A minibinder against a bacterial SRPBCC family protein

The target was a bacterial SRPBCC family protein with the sequence: MPTTITVVRSMAFPRQVVWERLADIASHASWMKEATSIEFMTSQHTGVGTIVDVPTRVGPFATTDRIEFTAWNEPSDLAVRHSGVVSGTGTFMLDEMGPSLTTVTWQESIGLAHRLGGRLGELLARPIITRIWERNLRDLETQIATNHGTLPA

The starting binder had the sequence: QMSEEEKELKKFIKKALRYLEKAAKKYGIEVDPELVEIAAVVAYIFYDQDMDDEDLEESLDEIMEILKEEKEEQ

Predicted complex (target, then binder):
């Protein structure tokens, strides 16, 4: 049975600015600490049908997450399908709340392989994964602020 | 370095065990060795991921709440 995890963060940037960082798939390893690299399996790096392998490590657990982009609607949303140890679907939705205010909603409906303790393990992993993904959105915002707002002196 | 990282991880594990005990008292759950091991693994994960104390405490509280709800449904 899949587990749904939703994390939300409002960022003080125009939606297009947030979109551009989020849509730079190669950069995901720089704000998702659990992702060690982004390996493109397709020659295209954007748009529906893009496939990446993402070697992922969280404490003692390591796996490679295969992600296919199934929707790509600039500047409002991305959708993905996961296969492997993590399986299921996910979305990033960007809502324009003002000219410099964007709410990002990251929602995933995922199942974990049985090696993670079965149903109870999946249930207990939810609070852990939620906090990691909340941290990821905080780091995404920080990177946008660094790249968009100012250059170091 | 290995000793500094080991010392920092041990401090984080000790915090996790205190948060676990606080949540266990809150939810009326008996702490056993398996639960201590779970808390230590969560601490290791959060240390590895540079998560802060508030995230650790909230996660352990939520984990214990889930365990309370599972017991009551049985």
């Amino acid at each position: 049975m899949p587990t749904t995890i939703t994390v939300v963060r409002s960022m003080a940037f125009p939606r297009q600015v947030v979109w551009e960082r989020l849509a730079d798939i190669a950069s995901h390893a720089s704000w998702m600490k659990e992702a060690t690299s982004i390996e493109f399996m397709t020659s295209q790096h954007t748009g529906v049908g893009t496939i990446v392998d993402v070697p992922t490590r969280v404490g003692p657990f390591a796996t490679t997450d295969r992600i296919e982009f199934t929707a790509w609607n600039e500047p409002s949303d991305l959708a993905v399908r996961h296969s492997g140890v993590v399986s299921g679907t996910g979305t990033f939705m960007l809502d324009e709340m003002g000219p410099s205010l964007t709410t990002v909603t990251w929602q995933e409906s995922i199942g974990l392989a049985h090696r993670l303790g079965g149903r109870l393990g999946e249930l207990l992993a939810r609070p852990i994964i939620t906090r990691i993904w909340e941290r990821n959105l905080r780091d995404l915002e920080t990177q946008i602020a660094t790249n968009h707002g100012t250059l170091p002196a | 370095q290995m000793s500094e990282e080991e010392k920092e991880l041990k401090k984080f594990i000790k915090k996790a065990l205190r948060y676990l005990e606080k949540a266990a008292k809150k939810y009326g759950i008996e702490v056993d060795p398996e639960l201590v091991e779970i808390a230590a693994v969560v601490a290791y994960i959060f240390y590895d991921q540079d998560m802060d104390d508030e995230d650790l405490e909230e996660s352990l509280d939520e984990i214990m709440e889930i365990l309370k709800e599972e017991k009551e449904e049985q």

Nothing was measured experimentally; all structures and binding effects were computational predictions.

The first variant put proline in place of Val42, tryptophan in place of Phe46, asparagine in place of Asp48 and valine in place of Ile63 on the binder; predicted affinity fell far below that of the starting design, which remained the incumbent. Val42, Phe46 and Ile63 had all rested against the target's Ile128, while Asp48 had hydrogen-bonded to the backbone of its Gly59. No reliable complex emerged, possibly because proline disrupted the binder's second helix.

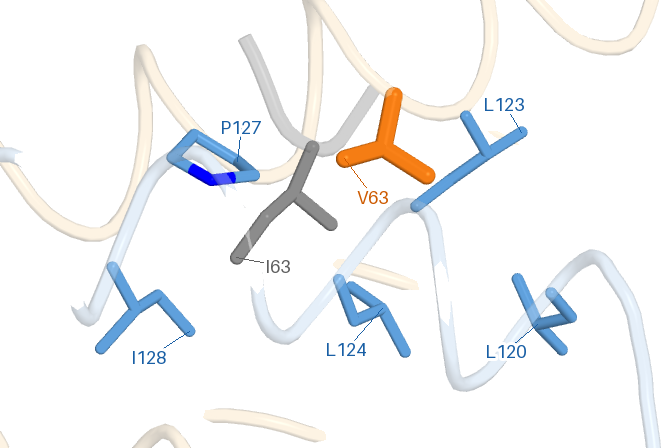
Valine (orange) in place of the binder's Ile63 (gray), with target residues including Leu124, Pro127 and Ile128 in blue. Dashes in these pictures mark polar contacts in a single prediction; the discussion ignores those that don't recur across predictions.

With lysine in place of Glu5, valine in place of Tyr44 and histidine in place of Ile63, predicted affinity rose, and this variant became the incumbent. Position 5 made no lasting contact, and Val44 lost most of tyrosine's packing against the target's Gly59 and Pro60. In the binder's third helix, His63 lay against the target's Pro127 and Ile128, whereas isoleucine had met Leu124 and Ile128. That shift may have helped, but it was not tested alone.

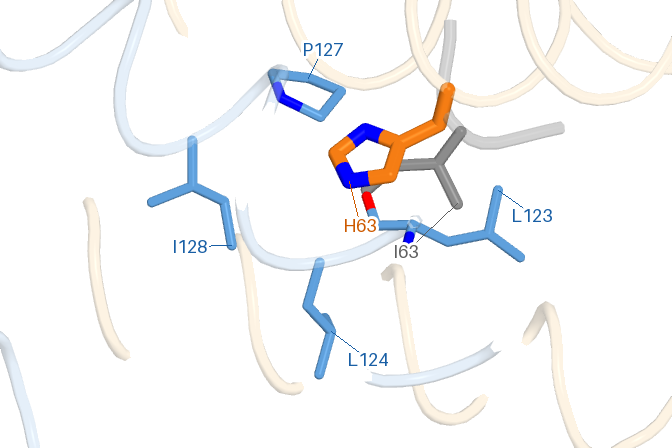
Histidine in place of Ile63, with the target's Leu124, Pro127 and Ile128.

Relative to the incumbent, a variant with lysine in place of Phe46 and serine in place of Asp48 was predicted to bind far worse. Phe46 had covered the target's Ile128 and Arg131, and the incumbent's Asp48 had formed a salt bridge with the target's Arg57. The variant could not be placed with confidence. A positive charge probably suited neither the hydrophobic isoleucine nor the like-charged Arg131.

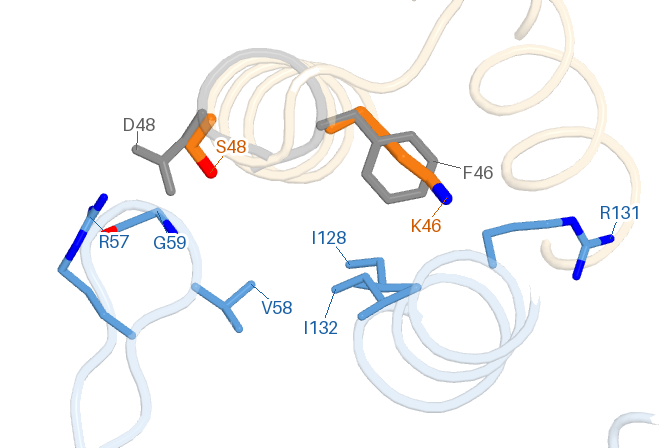
Serine in place of Asp48 and lysine in place of Phe46, laid onto the earlier pose, with the target's Arg57, Gly59, Ile128 and Arg131.

With tyrosine in place of Phe46, threonine in place of Asp48, aspartate in place of Glu58 and isoleucine in place of Glu62, the binder's modelled hold was much weaker. Both glutamates had formed salt bridges with the target's Arg131. Shortening one and removing the other's charge may have undone that pairing, though there was no dependable structure to confirm it.

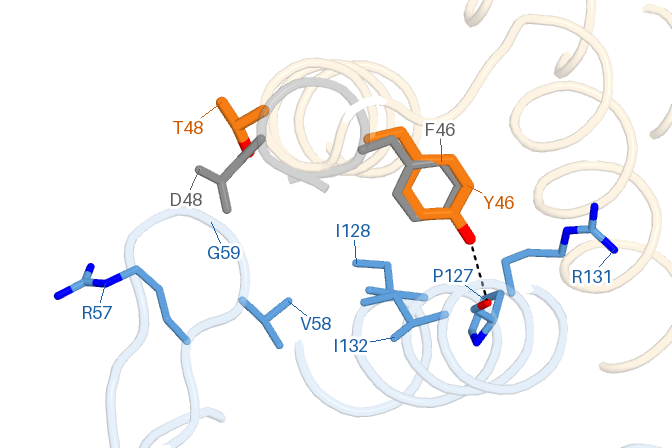
Tyrosine in place of Phe46 and threonine in place of Asp48, with the target's Arg57, Gly59, Ile128 and Arg131.

The predicted effect of isoleucine in place of Val42, alanine in place of Phe46, tyrosine in place of Gln49 and methionine in place of His63 was to weaken binding. Ile42 still met the target's Ile128, but Ala46 only grazed it and no longer reached Arg131. Tyr49 gained hydrogen bonds to the target's Glu34 while losing the bond to Arg57, and Met63 shifted to its Leu124. Removing the phenyl ring plausibly left the target helix poorly covered.

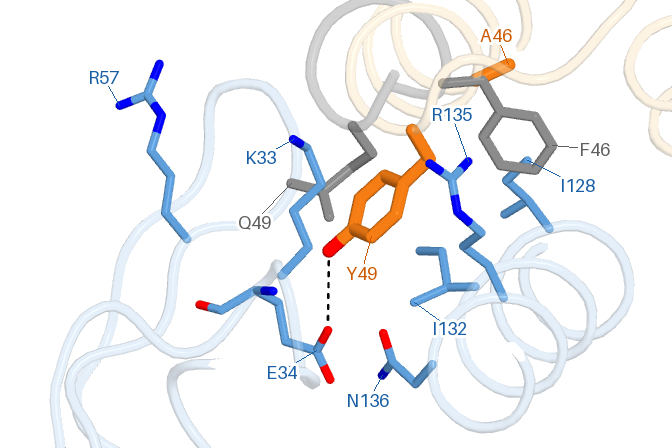
Tyrosine in place of Gln49 and alanine in place of Phe46, with the target's Lys33, Glu34, Ile128 and Ile132.

Given lysine in place of Glu21, glutamate in place of Val41, lysine in place of Glu57 and valine in place of His63, binding was expected to suffer. Positions 21 and 57 had no steady partner before or after, and Glu41 lost valine's faint touch on the target's Phe61. Val63 kept the target's Pro127 but lost Ile128, suggesting that it was too short to span them.

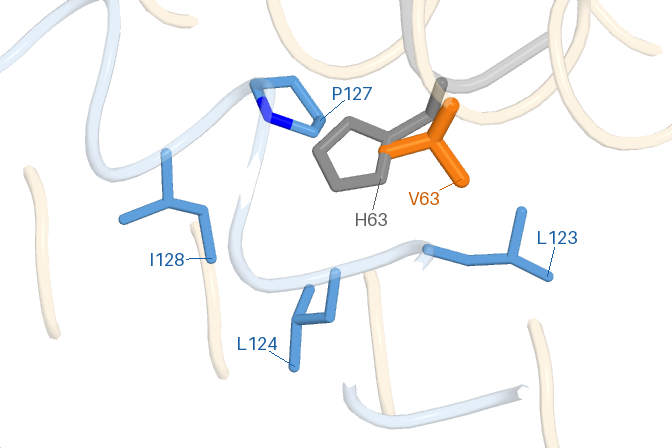
Valine in place of His63, with the target's Leu124, Pro127 and Ile128.

Another variant carried threonine in place of Ile45, asparagine in place of Phe46, glutamine in place of Asp48 and arginine in place of Asp55; computed affinity decreased sharply. Ile45 had packed against the target's Val58, Phe61 and Ile128, and Asp55 had paired with its Arg138. No credible binding mode remained, perhaps because polar groups now faced a hydrophobic surface and an attraction had become a repulsion.

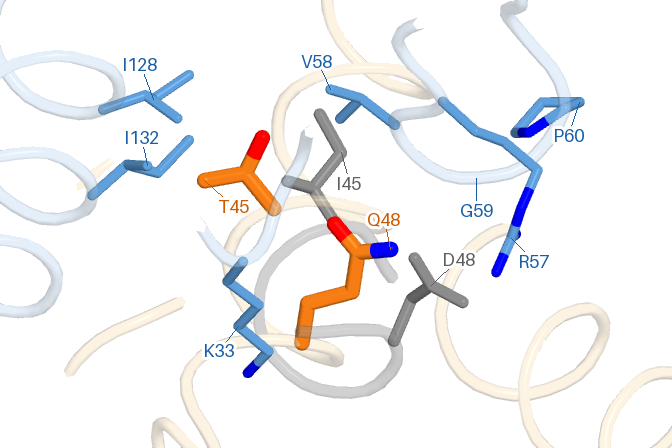
Threonine in place of Ile45 and glutamine in place of Asp48, with the target's Arg57, Val58, Gly59 and Ile128.

With tryptophan in place of Gln49 and glutamate in place of Ile66, predicted affinity sank far below the incumbent's. Gln49 had hydrogen-bonded to the target's Arg135 and the backbone of Arg57, while Ile66 had lain against its Leu123 and Pro127. The binder's position became uncertain. Either the bulky indole or a charge on that nonpolar patch could have been responsible.

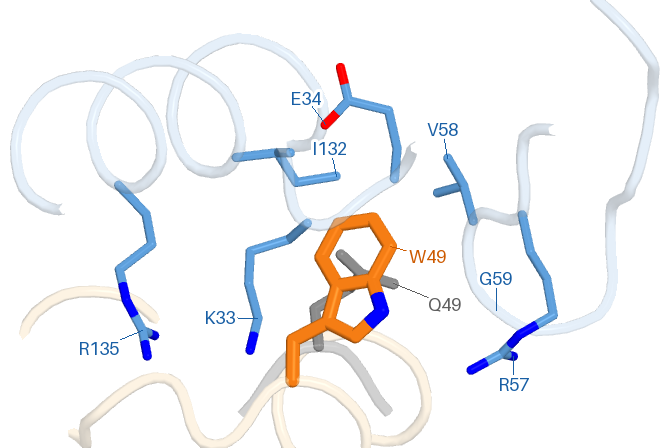
Tryptophan in place of Gln49, with the target's Glu34, Arg57, Ile132 and Arg135.

Compared with the incumbent, a binder with leucine in place of Asp55 and glutamine in place of Ile66 was predicted to bind much worse. The changes removed the charge that had paired with the target's Arg138 and again made the partner of its Leu123 and Pro127 polar. No trustworthy complex resulted, and the two effects could not be separated.

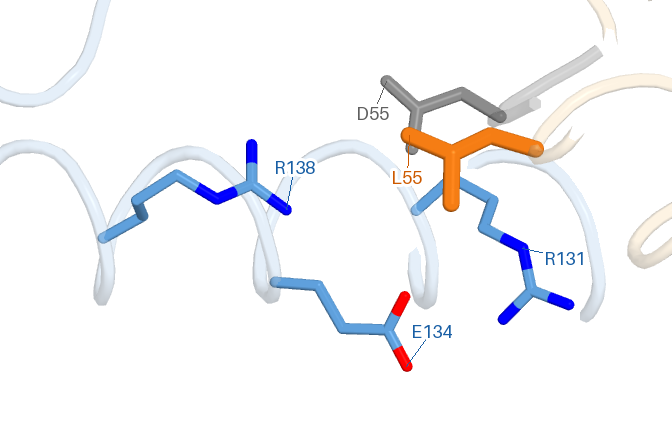
Leucine in place of Asp55, with the target's Arg131, Glu134 and Arg138.

In the variant with leucine in place of Phe46, arginine in place of Glu58, aspartate in place of Glu62 and proline in place of His63, the modelled hold was weaker. Leu46 kept the target's Ile128 but lost Arg131, with which Asp62 still formed a salt bridge. Arg58 paired with the target's Glu134 but brought positive charge near Arg131. Pro63 lost contact with the target's Ile128 and may have strained the binder's third helix.

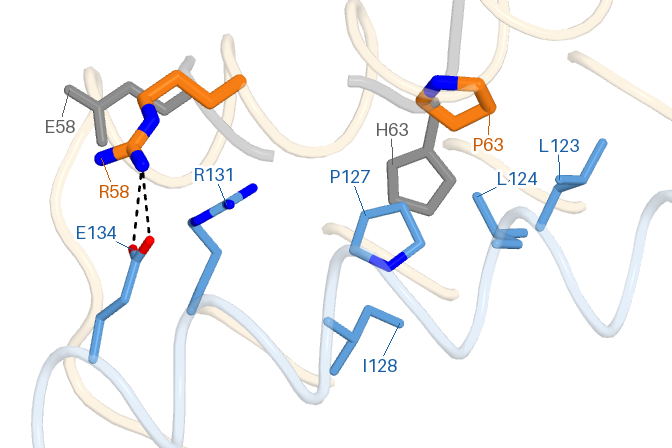
Proline in place of His63 and arginine in place of Glu58, with the target's Pro127, Ile128, Arg131 and Glu134.

The computed effect of asparagine in place of Met51 and proline in place of Glu70 was to weaken binding greatly. From the binder's loop, Met51 had nestled against the target's Arg131, Ile132 and Arg135, whereas Glu70 had only brushed its Arg119. The variant found no convincing position. Short, polar asparagine probably could not reproduce methionine's packing, although proline may also have disturbed the third helix.

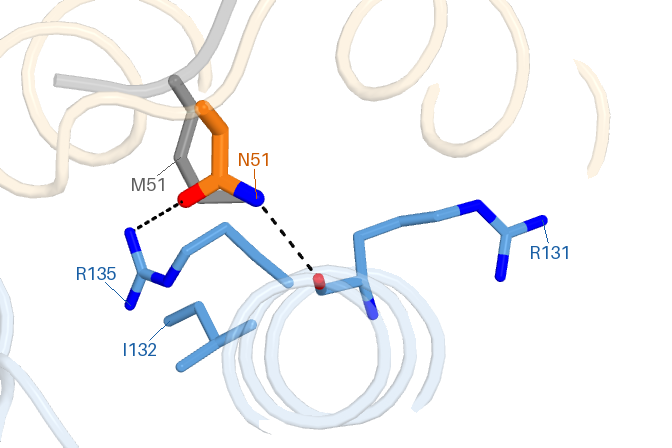
Asparagine in place of Met51, with the target's Arg131, Ile132 and Arg135.

With glutamate back in place of Lys5 and valine in place of His63, binding was expected to be compromised. Position 5 again had no steady contact, while Val63 settled on the target's Leu124 instead of Pro127 and Ile128. This pointed to histidine as the better occupant, though a long-range effect of the charge reversal remained possible.

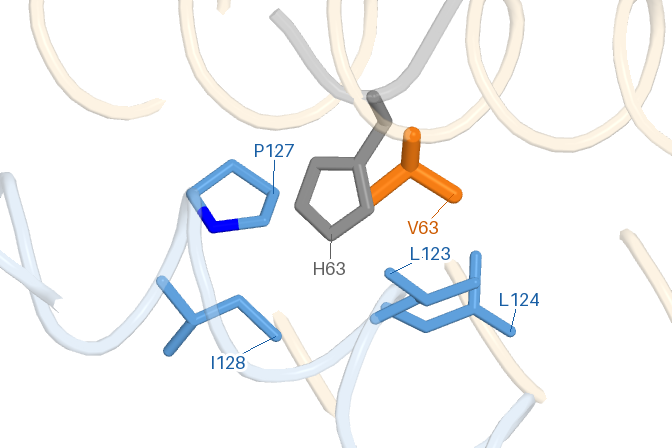
Valine in place of His63, with the target's Leu123, Leu124, Pro127 and Ile128.

The next variant had threonine in place of Val42 and valine in place of Ser59; predicted affinity increased, and both changes were carried forward. Thr42, similar to valine in shape, stayed against the target's Ile128. In the third helix, Ser59 had only skimmed the target, whereas Val59 packed against its Pro127 and Arg131. The added nonpolar contact was the likelier source of the gain, though neither change was isolated.

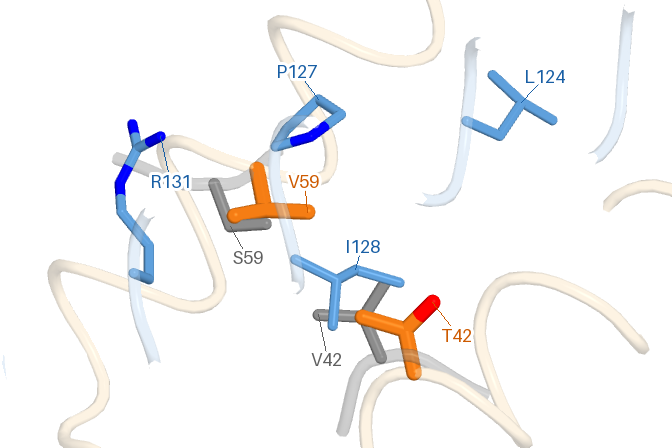
Valine in place of Ser59 and threonine in place of Val42, with the target's Pro127, Ile128 and Arg131.

With leucine in place of Val41, glutamate in place of Val44, serine in place of Asp48 and leucine in place of Gln49, computed affinity rose, making this variant the incumbent. All these changes lay in the second helix. Leu41 reached the target's Pro60, Phe61 and Leu116, where valine had made only glancing contact. Glu44 met the target's Pro60, and Ser48 hydrogen-bonded to the backbone of its Gly59. Leu49 gave up a side-chain hydrogen bond to the target's Arg135 but kept the backbone one, and packed against its Lys33 and Glu34 as well as Ile132. Broader coverage of the target's loops seemed to outweigh that loss.

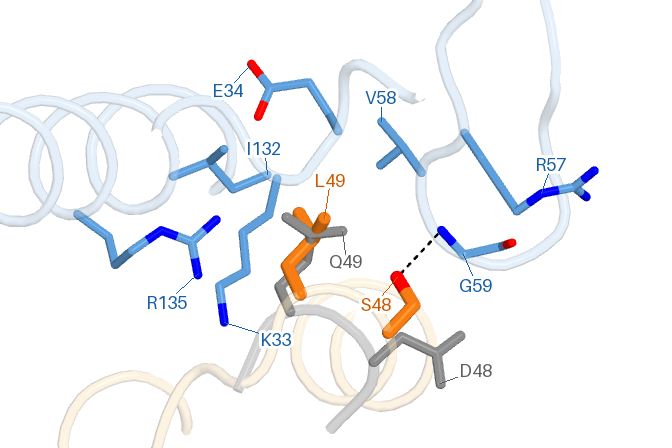
Leucine in place of Gln49 and serine in place of Asp48, with the target's Lys33, Glu34, Gly59, Ile132 and Arg135.

Relative to that incumbent, a variant with asparagine in place of both Asp50 and Asp55, glutamine in place of Met51 and arginine in place of Glu58 was predicted to bind far worse. Asn50 lost the salt bridge to the target's Lys33, and Gln51 retained only Arg135 of methionine's target partners. Arg58 again paired with the target's Glu134 while crowding Arg131. Poorer packing and less favorable charge probably both contributed.

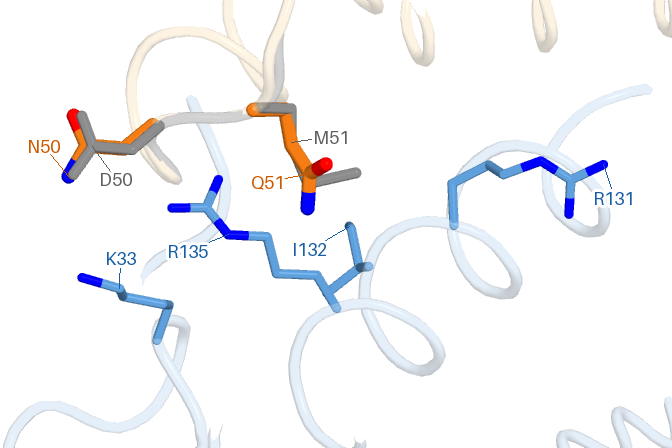
Glutamine in place of Met51 and asparagine in place of Asp50, with the target's Lys33, Arg131, Ile132 and Arg135.

With valine in place of Leu41, glutamine in place of Leu49 and isoleucine in place of His63, the binder's predicted hold was weaker. Val41 lost the target's Pro60 and Leu116, and Ile63 lost its Pro127 along with a hydrogen bond that histidine now made to the backbone of its Leu124. Gln49 bonded to the backbone of the target's Glu34 and Arg57, apparently without making up the difference.

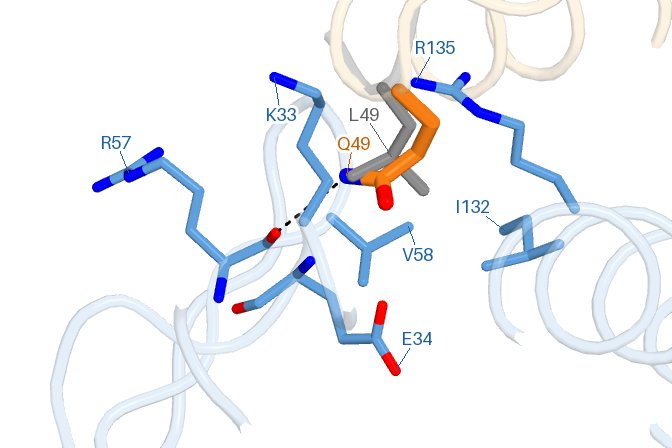
Glutamine in place of Leu49, with the target's Lys33, Glu34, Arg57 and Ile132.

The modelled effect of phenylalanine in place of Leu41, serine in place of Glu44, histidine in place of Phe46 and methionine in place of Leu49 was to weaken binding severely. Met49 preserved leucine's contacts, but Phe41 lost the target's Leu116, Ser44 its Pro60 and His46 its Arg131. The hydrogen bond from Ser48 to the target's Gly59 also disappeared, so the cost may have been spread along the second helix.

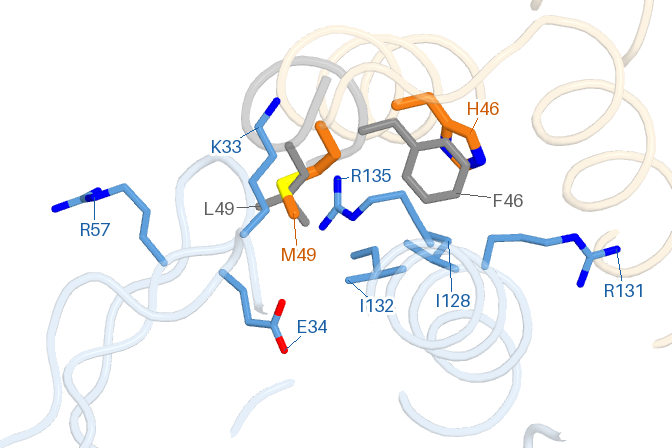
Methionine in place of Leu49 and histidine in place of Phe46, with the target's Lys33, Glu34, Ile128, Arg131 and Ile132.

The best design, predicted to bind far better than the start, had acquired Lys5, Leu41, Thr42, Glu44, Ser48, Leu49, Val59 and His63: QMSEKEKELKKFIKKALRYLEKAAKKYGIEVDPELVEIAALTAEIFYSLDMDDEDLEEVLDEHMEILKEEKEEQ

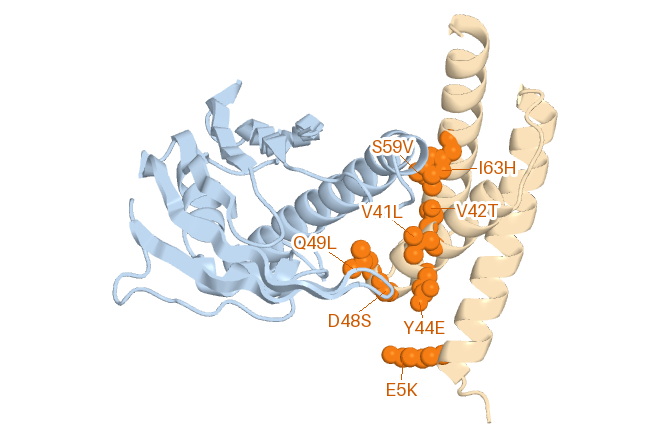
The whole final complex, with the target in pale blue, the binder in pale orange and side chains that differ from the start as orange spheres.

The predictions favored a binder that covered the target's helical face from Leu120 to Arg135, together with the neighboring loops. Against the helix, they preferred phenylalanine at binder position 46, methionine at 51, small branched side chains at 42 and 59, histidine at 63 and hydrophobic isoleucine at 66. Against the loops, they favored leucines at 41 and 49, with Ile45 retained, glutamate at 44 and a hydrogen-bonding serine at 48. The binder's acidic Asp50 and Glu62 complemented the target's Lys33 and Arg131.

They disfavored variants that replaced Phe46 or His63, made positions 45, 51 or 66 polar, set positive charge beside the target's Arg131, or put proline in the contacting helices. Because the changes always came in groups, each preference was an inference, best supported at positions 46 and 63, where varied substitutions pointed the same way.